# Minibinder design against an archaeal PqqD family protein

Target sequence: MGVPMKFKTPVSKKLEMLIPKRLDVKWEKENGVVVVTFKKNFNRFEKFLHKILKGPENIRLRMDKQGTDIWELCDGKHSVKDICEAMNAKYREEMEPVPEKVSGFLQILLQRQLIRLERKNEKEN

Starting binder: MARYSRRERAFLAAVIYILSELLKLEAEREGGGRYIRLYRRARRIKDKYDPDGDYDAALEEADRLAREID

The predicted pose of the binder on its target:
Amino acid sequence: MGVPMKFKTPVSKKLEMLIPKRLDVKWEKENGVVVVTFKKNFNRFEKFLHKILKGPENIRLRMDKQGTDIWELCDGKHSVKDICEAMNAKYREEMEPVPEKVSGFLQILLQRQLIRLERKNEKEN
Amino acid sequence: MARYSRRERAFLAAVIYILSELLKLEAEREGGGRYIRLYRRARRIKDKYDPDGDYDAALEEADRLAREID
């Protein structure tokens, strides 16, 4: 069954235990997909021009259905393994290979500073 | 002798990137020399092997790093 079999190496197994959590960014769901709104990364001159010209302050990033589901699961309560299992259960072959697609999307979210990572608390005991 | 498809190369790169970001956060949060050394190793693997490197070597180094994190 849709076990995250691609996470069999030691390095990839470390990803399974990570818990992504959305940072404090504005987002909403429009027509079934997530749209994230965040401030443009302006240099000093662009910030000055933006205030004068009254251009848009924010960038809107629109996700697809699969990205929306992953984003909603980045709630600090689901590990990467949990996310992969949920995505596999919902999409089956449409999303194969699931671990690669989830990992790639999480990489994008990290690069854009939209999520952070936590380790699953396995050392509590 | 293409042991890794383009997709597998991208997966390993994503895995190493995600792991390095975790280690960076842990080093910042705890200030420990251990996490700083692991972060530097993860970054070196990424810089040395991605995108055109020896993927067998990269996987071996990444696996060793992962075992040290436990």

All structures and binding outcomes here are computed predictions, not measurements.

## 1. F11->A/V15->N/A62->P/R67->E

Incorporating F11->A/V15->N/A62->P/R67->E is predicted to reduce affinity relative to the starting design, our first reference. The mutant has no reliable docked model. It loses a ring that lay against target F7, S12, P99, E100 and S103, puts a polar group where valine met target V11 and L15, and introduces a proline that may distort helix 3.

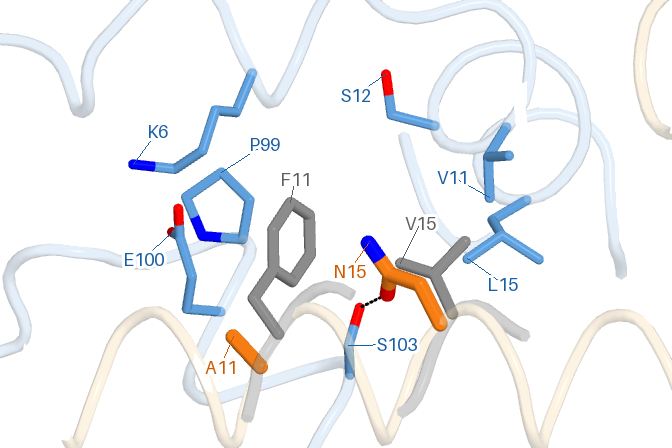
F11->A/V15->N near target V11, L15 and P99, with old side chains gray, new ones orange and target residues blue. Only one of the repeated predictions is pictured each time, with dashes for its possible hydrogen bonds; the description keeps to bonds found in a majority of the models.

## 2. F11->V/V15->I/Y17->M/L22->F

The F11->V/V15->I/Y17->M/L22->F mutant is predicted to bind much more loosely than the reference, and its placement is uncertain. All four replacements are hydrophobic, so shape may be the issue: helix 1 loses the F11 ring and the Y17 ring beside target Q107 and Q111.

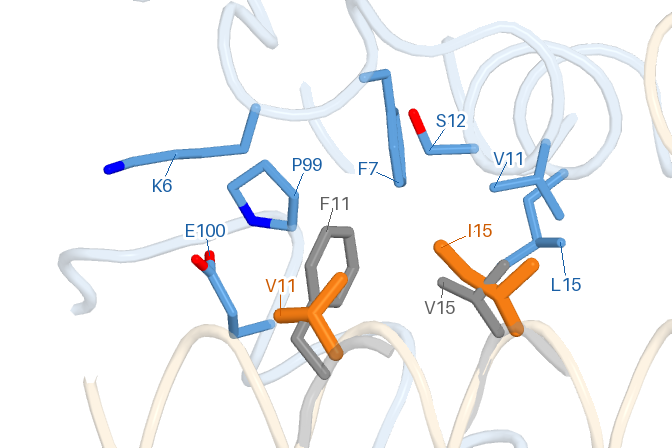
F11->V/V15->I overlaid on the reference pose, near target F7, V11 and L15.

## 3. R7->K/R29->K/D63->N/A66->L

Predicted affinity with R7->K/R29->K/D63->N/A66->L is sharply diminished. No convincing complex emerges. Three substitutions are conservative, but leucine may be too bulky where binder A66 sat against target P10 and V11.

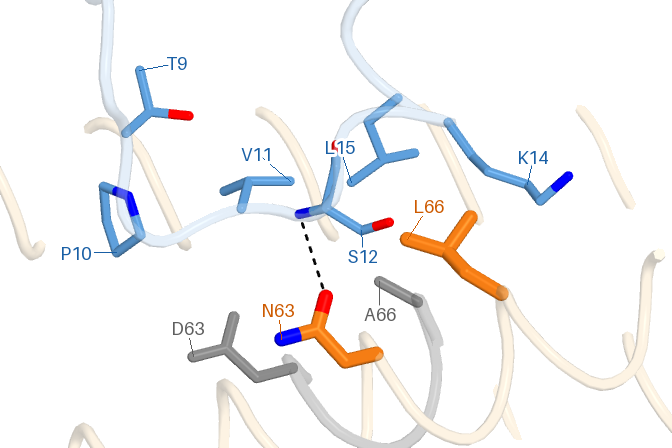
A66->L/D63->N near target T9, P10 and V11.

## 4. F11->S/L19->E

The F11->S/L19->E mutant is expected to be far less able to bind. It cannot be docked with confidence. Serine plausibly leaves the phenylalanine's site unfilled, while glutamate adds charge to helix 1 where leucine grazed target V11 and K14.

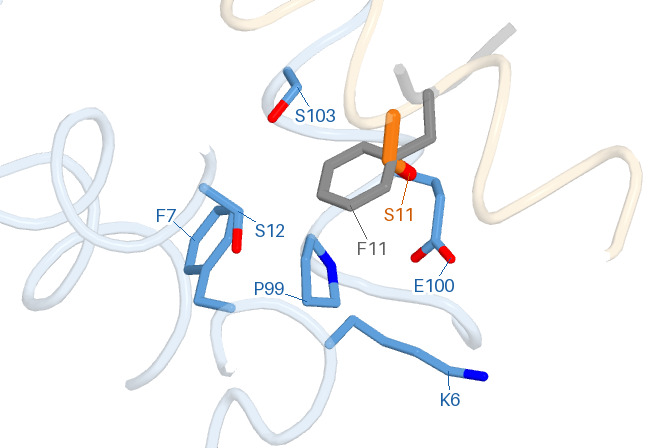
F11->S overlaid on the reference pose, near target F7, P99 and E100.

## 5. A14->M/D63->M/A66->R/R67->E

Relative to the reference, A14->M/D63->M/A66->R/R67->E is predicted to bind far worse, with no settled orientation. Methionine cannot reproduce the hydrogen bond from binder D63 to the target V11 backbone. Long side chains also replace alanines facing target S103/Q107 and P10/V11, possibly crowding the interface.

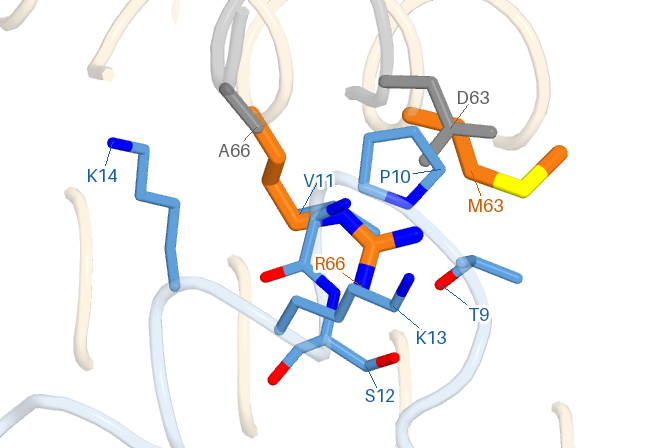
A66->R/D63->M overlaid on the reference pose, near target T9, P10 and V11.

## 6. R7->Y/F11->A/I18->A/D70->L

Swap in R7->Y/F11->A/I18->A/D70->L and the modelled binder ends up much weaker. Its position on the target is unresolved. Trimming both F11 and I18, which reached target L15, S103 and L110, probably strips too much nonpolar surface from helix 1.

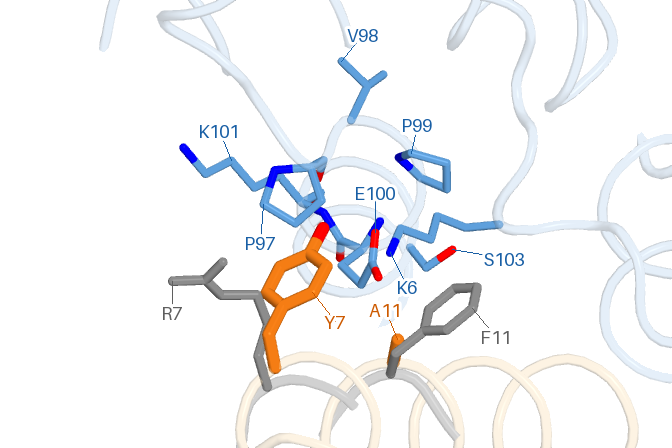
F11->A/R7->Y overlaid on the reference pose, near target P97, P99 and E100.

## 7. A14->T/Y55->F

Incorporating A14->T/Y55->F is predicted to boost affinity greatly, and this mutant becomes the reference. T14 keeps alanine's contacts with target S103 and Q107 and adds a hydrogen bond to Q107, suggesting that a small hydroxyl side chain suits this polar spot. F55, in helix 3, just reaches target F7.

Elsewhere, binder F11 trades target S12 for L15, binder Y17 gains target L110, and binder D63 hydrogen-bonds to target T9. Neither mutation is tested alone, so they share the credit.

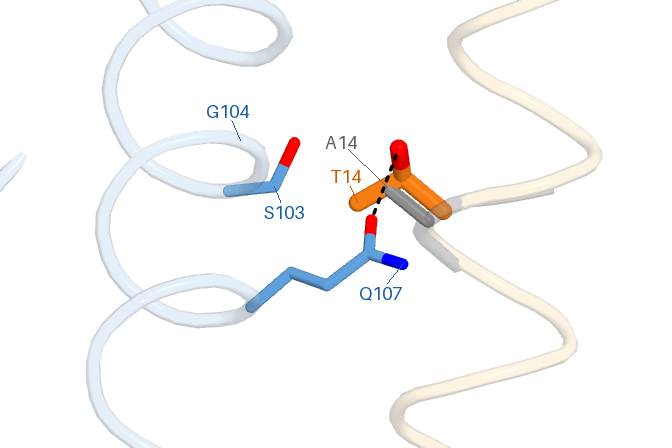
A14->T beside target S103, G104 and Q107.

## 8. R7->A/Y17->F/L23->A/E26->A

With R7->A/Y17->F/L23->A/E26->A, the binder is predicted to hold the target far more loosely, and no dependable pose is found. Binder E26 can no longer form its salt bridge with target R119, and Y17 loses its hydroxyl near target Q107 and Q111. These losses may outweigh any relief from removing binder R7's positive charge near target K101.

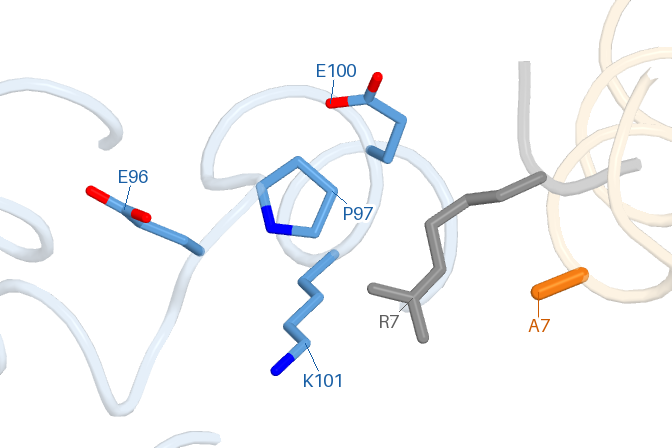
R7->A overlaid on the reference pose, near target P97 and K101.

## 9. L22->V/E26->Q/A62->H/I69->V

For L22->V/E26->Q/A62->H/I69->V, computed affinity falls steeply. The docking is ambiguous. Glutamine lacks the charge to pair with target R119, the valines may fall short of target L18 and K14, and histidine may crowd target V11.

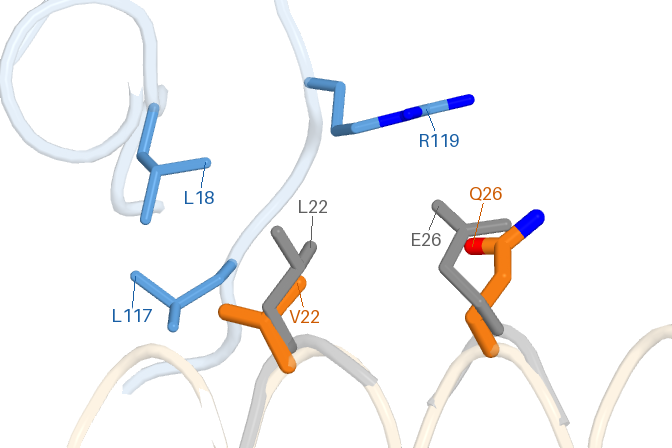
L22->V/E26->Q overlaid on the reference pose, near target L18, L117 and R119.

## 10. E8->D/V15->L/Y17->R/R67->F

The E8->D/V15->L/Y17->R/R67->F mutant is predicted to be much less able to bind. Binder D8 gains a salt bridge with target K6, but R17 touches only target Q107, giving up L110 and Q111. The new leucine shifts from target V11 to S12, F67 only skims target P10, and binder L22 leaves target L18. The lost nonpolar contacts probably outweigh the new charge pair.

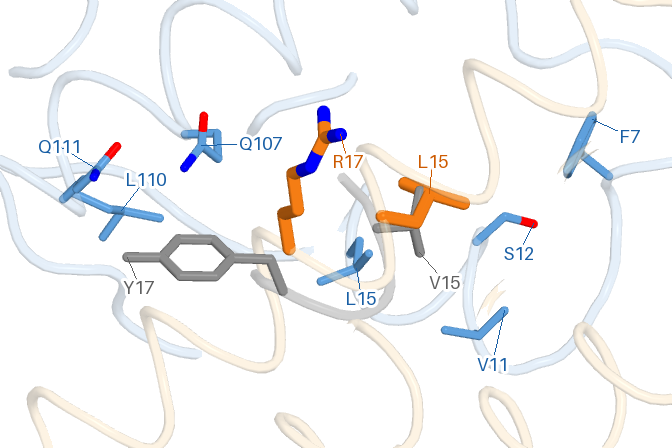
V15->L/Y17->R near target S12, L15, Q107 and L110.

## 11. R7->S/L25->Q

Compared with the reference, R7->S/L25->Q is predicted to bind better, and both mutations are carried forward. Serine gives up close contact with target P97 but removes the like-charge pairing with target K101. Where leucine only brushed target L117, Q25 lies along R116 and L117 and hydrogen-bonds to the L117 backbone, a natural role for an amide beside a strand.

Binder Y4 also gains target F7, and binder E8 gains target K6 and F7. Either mutation could drive the improvement.

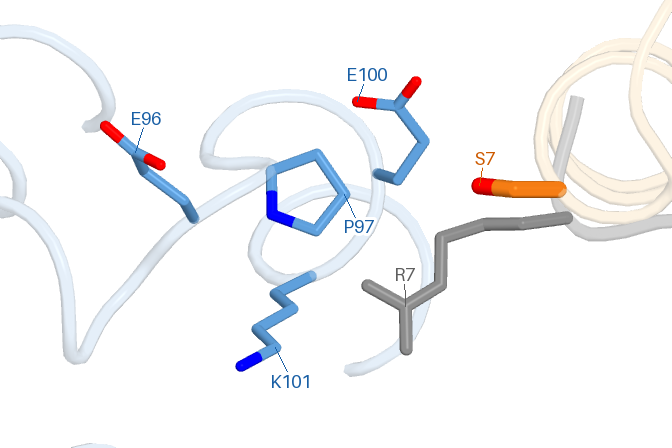
R7->S near target P97, E100 and K101.

## 12. Q25->T/R67->K

Swap in Q25->T/R67->K and predicted binding becomes much weaker, without a trustworthy pose. Threonine is probably too short to reach the target L117 backbone. Lysine, which replaces the arginine against target P10, may also contribute.

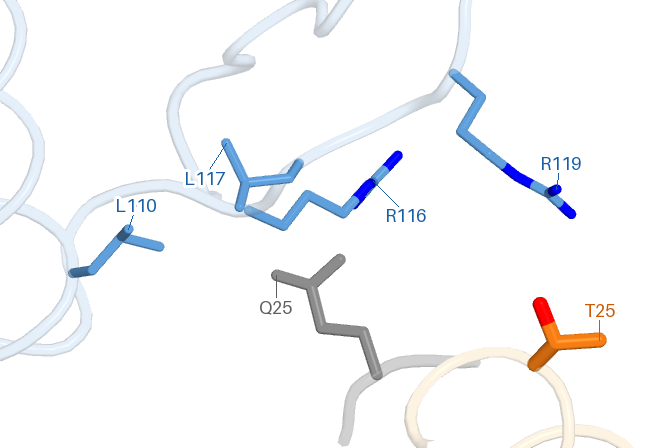
Q25->T overlaid on the reference pose, near target R116 and L117.

## 13. Y17->S/D70->Y

Incorporating Y17->S/D70->Y is expected to reduce affinity. S17 hydrogen-bonds to target Q107 but no longer covers L110 or Q111. At the binder's C-terminus, Y70 rests against target K14, whereas aspartate formed salt bridges with K14 and R119. The new hydrogen bond apparently does not make up for these losses.

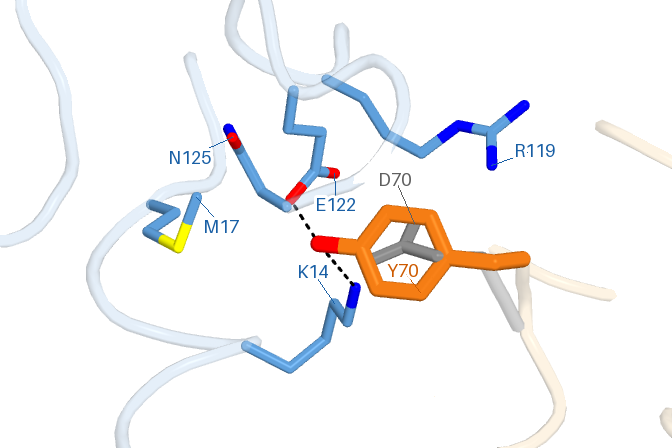
D70->Y near target K14 and R119.

## 14. F11->R/D63->M

The F11->R/D63->M mutant is modelled as a far looser binder, with no well-defined complex. Both swaps look mismatched: arginine brings charge among target F7, L15 and P99, while methionine forfeits the hydrogen bonds to target T9 and the V11 backbone.

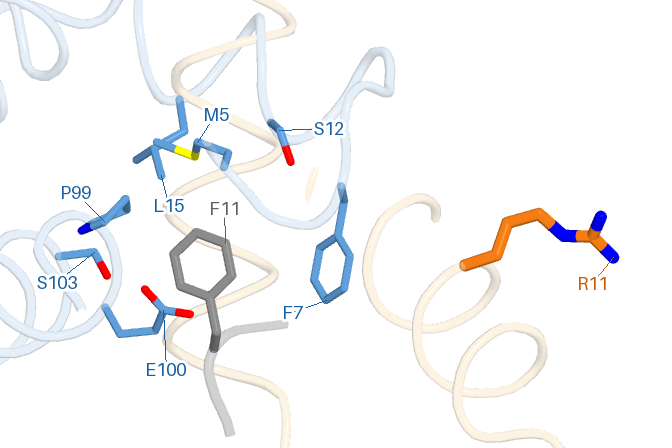
F11->R overlaid on the reference pose, near target F7, L15 and P99.

## 15. E8->S/I18->D

Predicted affinity with E8->S/I18->D is greatly diminished, and the binding mode is unclear. Aspartate would put a charge against target L15 and L110, where burying it is likely costly. Serine also removes binder E8's salt bridge with target K6.

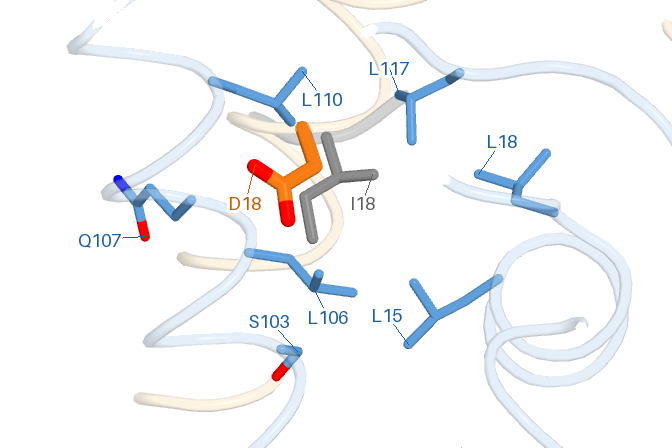
I18->D overlaid on the reference pose, near target L15, L106 and L110.

## 16. L22->I/L59->H

The L22->I/L59->H mutant is expected to be far less able to bind. I22 retains target L18, L117 and R119, and H59 gains a hydrogen bond to target T9, so the local contacts do not explain the drop. Binder Y4, E8 and L19 lose target F7, K6 and K14 respectively, which may reflect a shift of the binder.

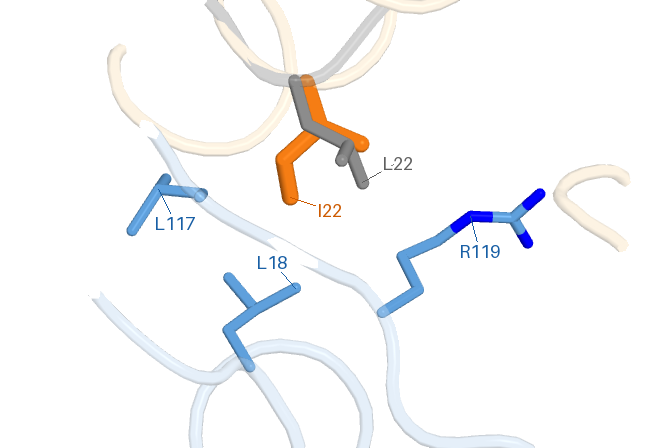
L22->I beside target L18, L117 and R119.

## 17. S7->E/F11->L

Relative to the reference, S7->E/F11->L is predicted to bind far worse. Binder L11 keeps only target E100, losing F7, L15 and P99, which suggests that leucine cannot span the ring's site. Binder E7 brings a like charge to the fringe of target E100, and binder Y4 and E8 both lose target F7.

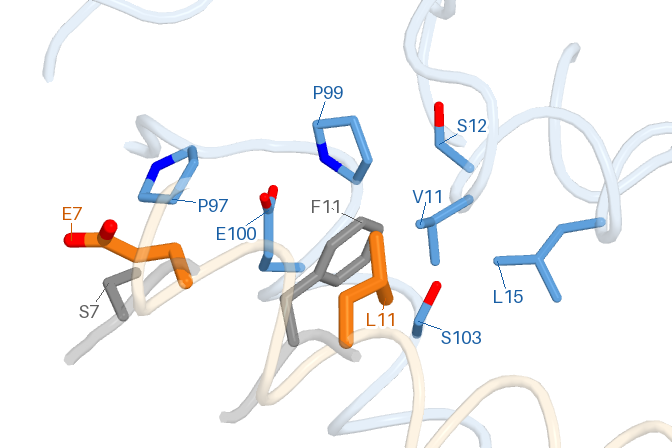
F11->L/S7->E near target L15, P99 and E100.

## 18. Y17->Q/Q25->E

Swap in Y17->Q/Q25->E and the binder is predicted to end up much weaker. No pose is well supported. The ring covering target L110 is gone, and glutamate, unlike glutamine, cannot donate a side-chain hydrogen bond, which may matter at the target L117 backbone.

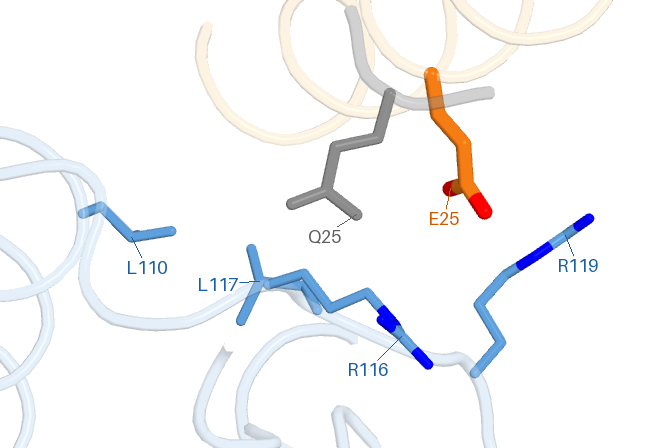
Q25->E overlaid on the reference pose, near target R116 and L117.

## 19. V15->I/E21->R/Y35->W/D63->N

Incorporating V15->I/E21->R/Y35->W/D63->N is predicted to boost affinity, and all four mutations are kept. Binder I15 adds target F7 to its contacts with V11 and L15, and R21 gains a hydrogen bond to the target L110 backbone. W35, in helix 2, leans against target R119 in place of tyrosine's hydrogen bond. N63 preserves aspartate's hydrogen bonds, although binder D70 loses its salt bridge with target R119.

The gain cannot be assigned to one mutation. V15->I and D63->N also appear in mutants 2 and 3, so the accompanying changes may explain those losses.

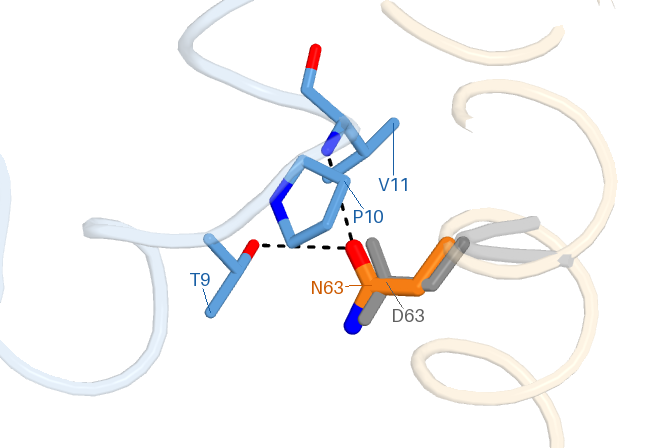
D63->N beside target T9, P10 and V11.

## Final design and target preferences

Mutant 19 is the best overall, with a confidently modelled interface and far stronger predicted binding than the start.

Final binder: MARYSRSERAFLATIIYILSRLLKQEAEREGGGRWIRLYRRARRIKDKYDPDGDFDAALEEANRLAREID

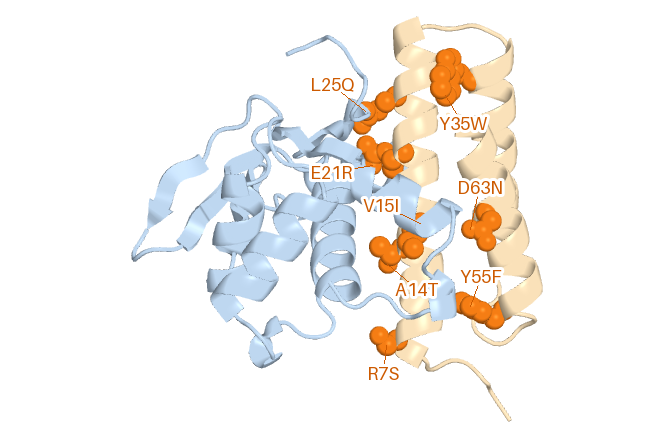
The final complex, with the target pale blue, the binder pale orange and side chains that differ from the start as orange spheres.

The predictions favor a hydrophobic face on binder helix 1, with F11, I15, I18 and L22 covering target F7, V11, L15, L18 and L110, and Y17 spanning target Q107, L110 and Q111. Around it they favor hydrogen bonds from binder T14 to target Q107, R21 to the target L110 backbone, and Q25 to the target L117 backbone. Acidic binder residues 8, 26 and 70 complement target K6, R119 and K14.

On helix 3, they favor aspartate or asparagine at 63 to bond with target T9 and the V11 backbone, and alanines at 62 and 66. They disfavor replacing F11 or Y17, putting charge at 18, adding bulk at 62 or 66, and shortening or charging Q25. Because every mutant combines mutations, each single-position preference is an inference.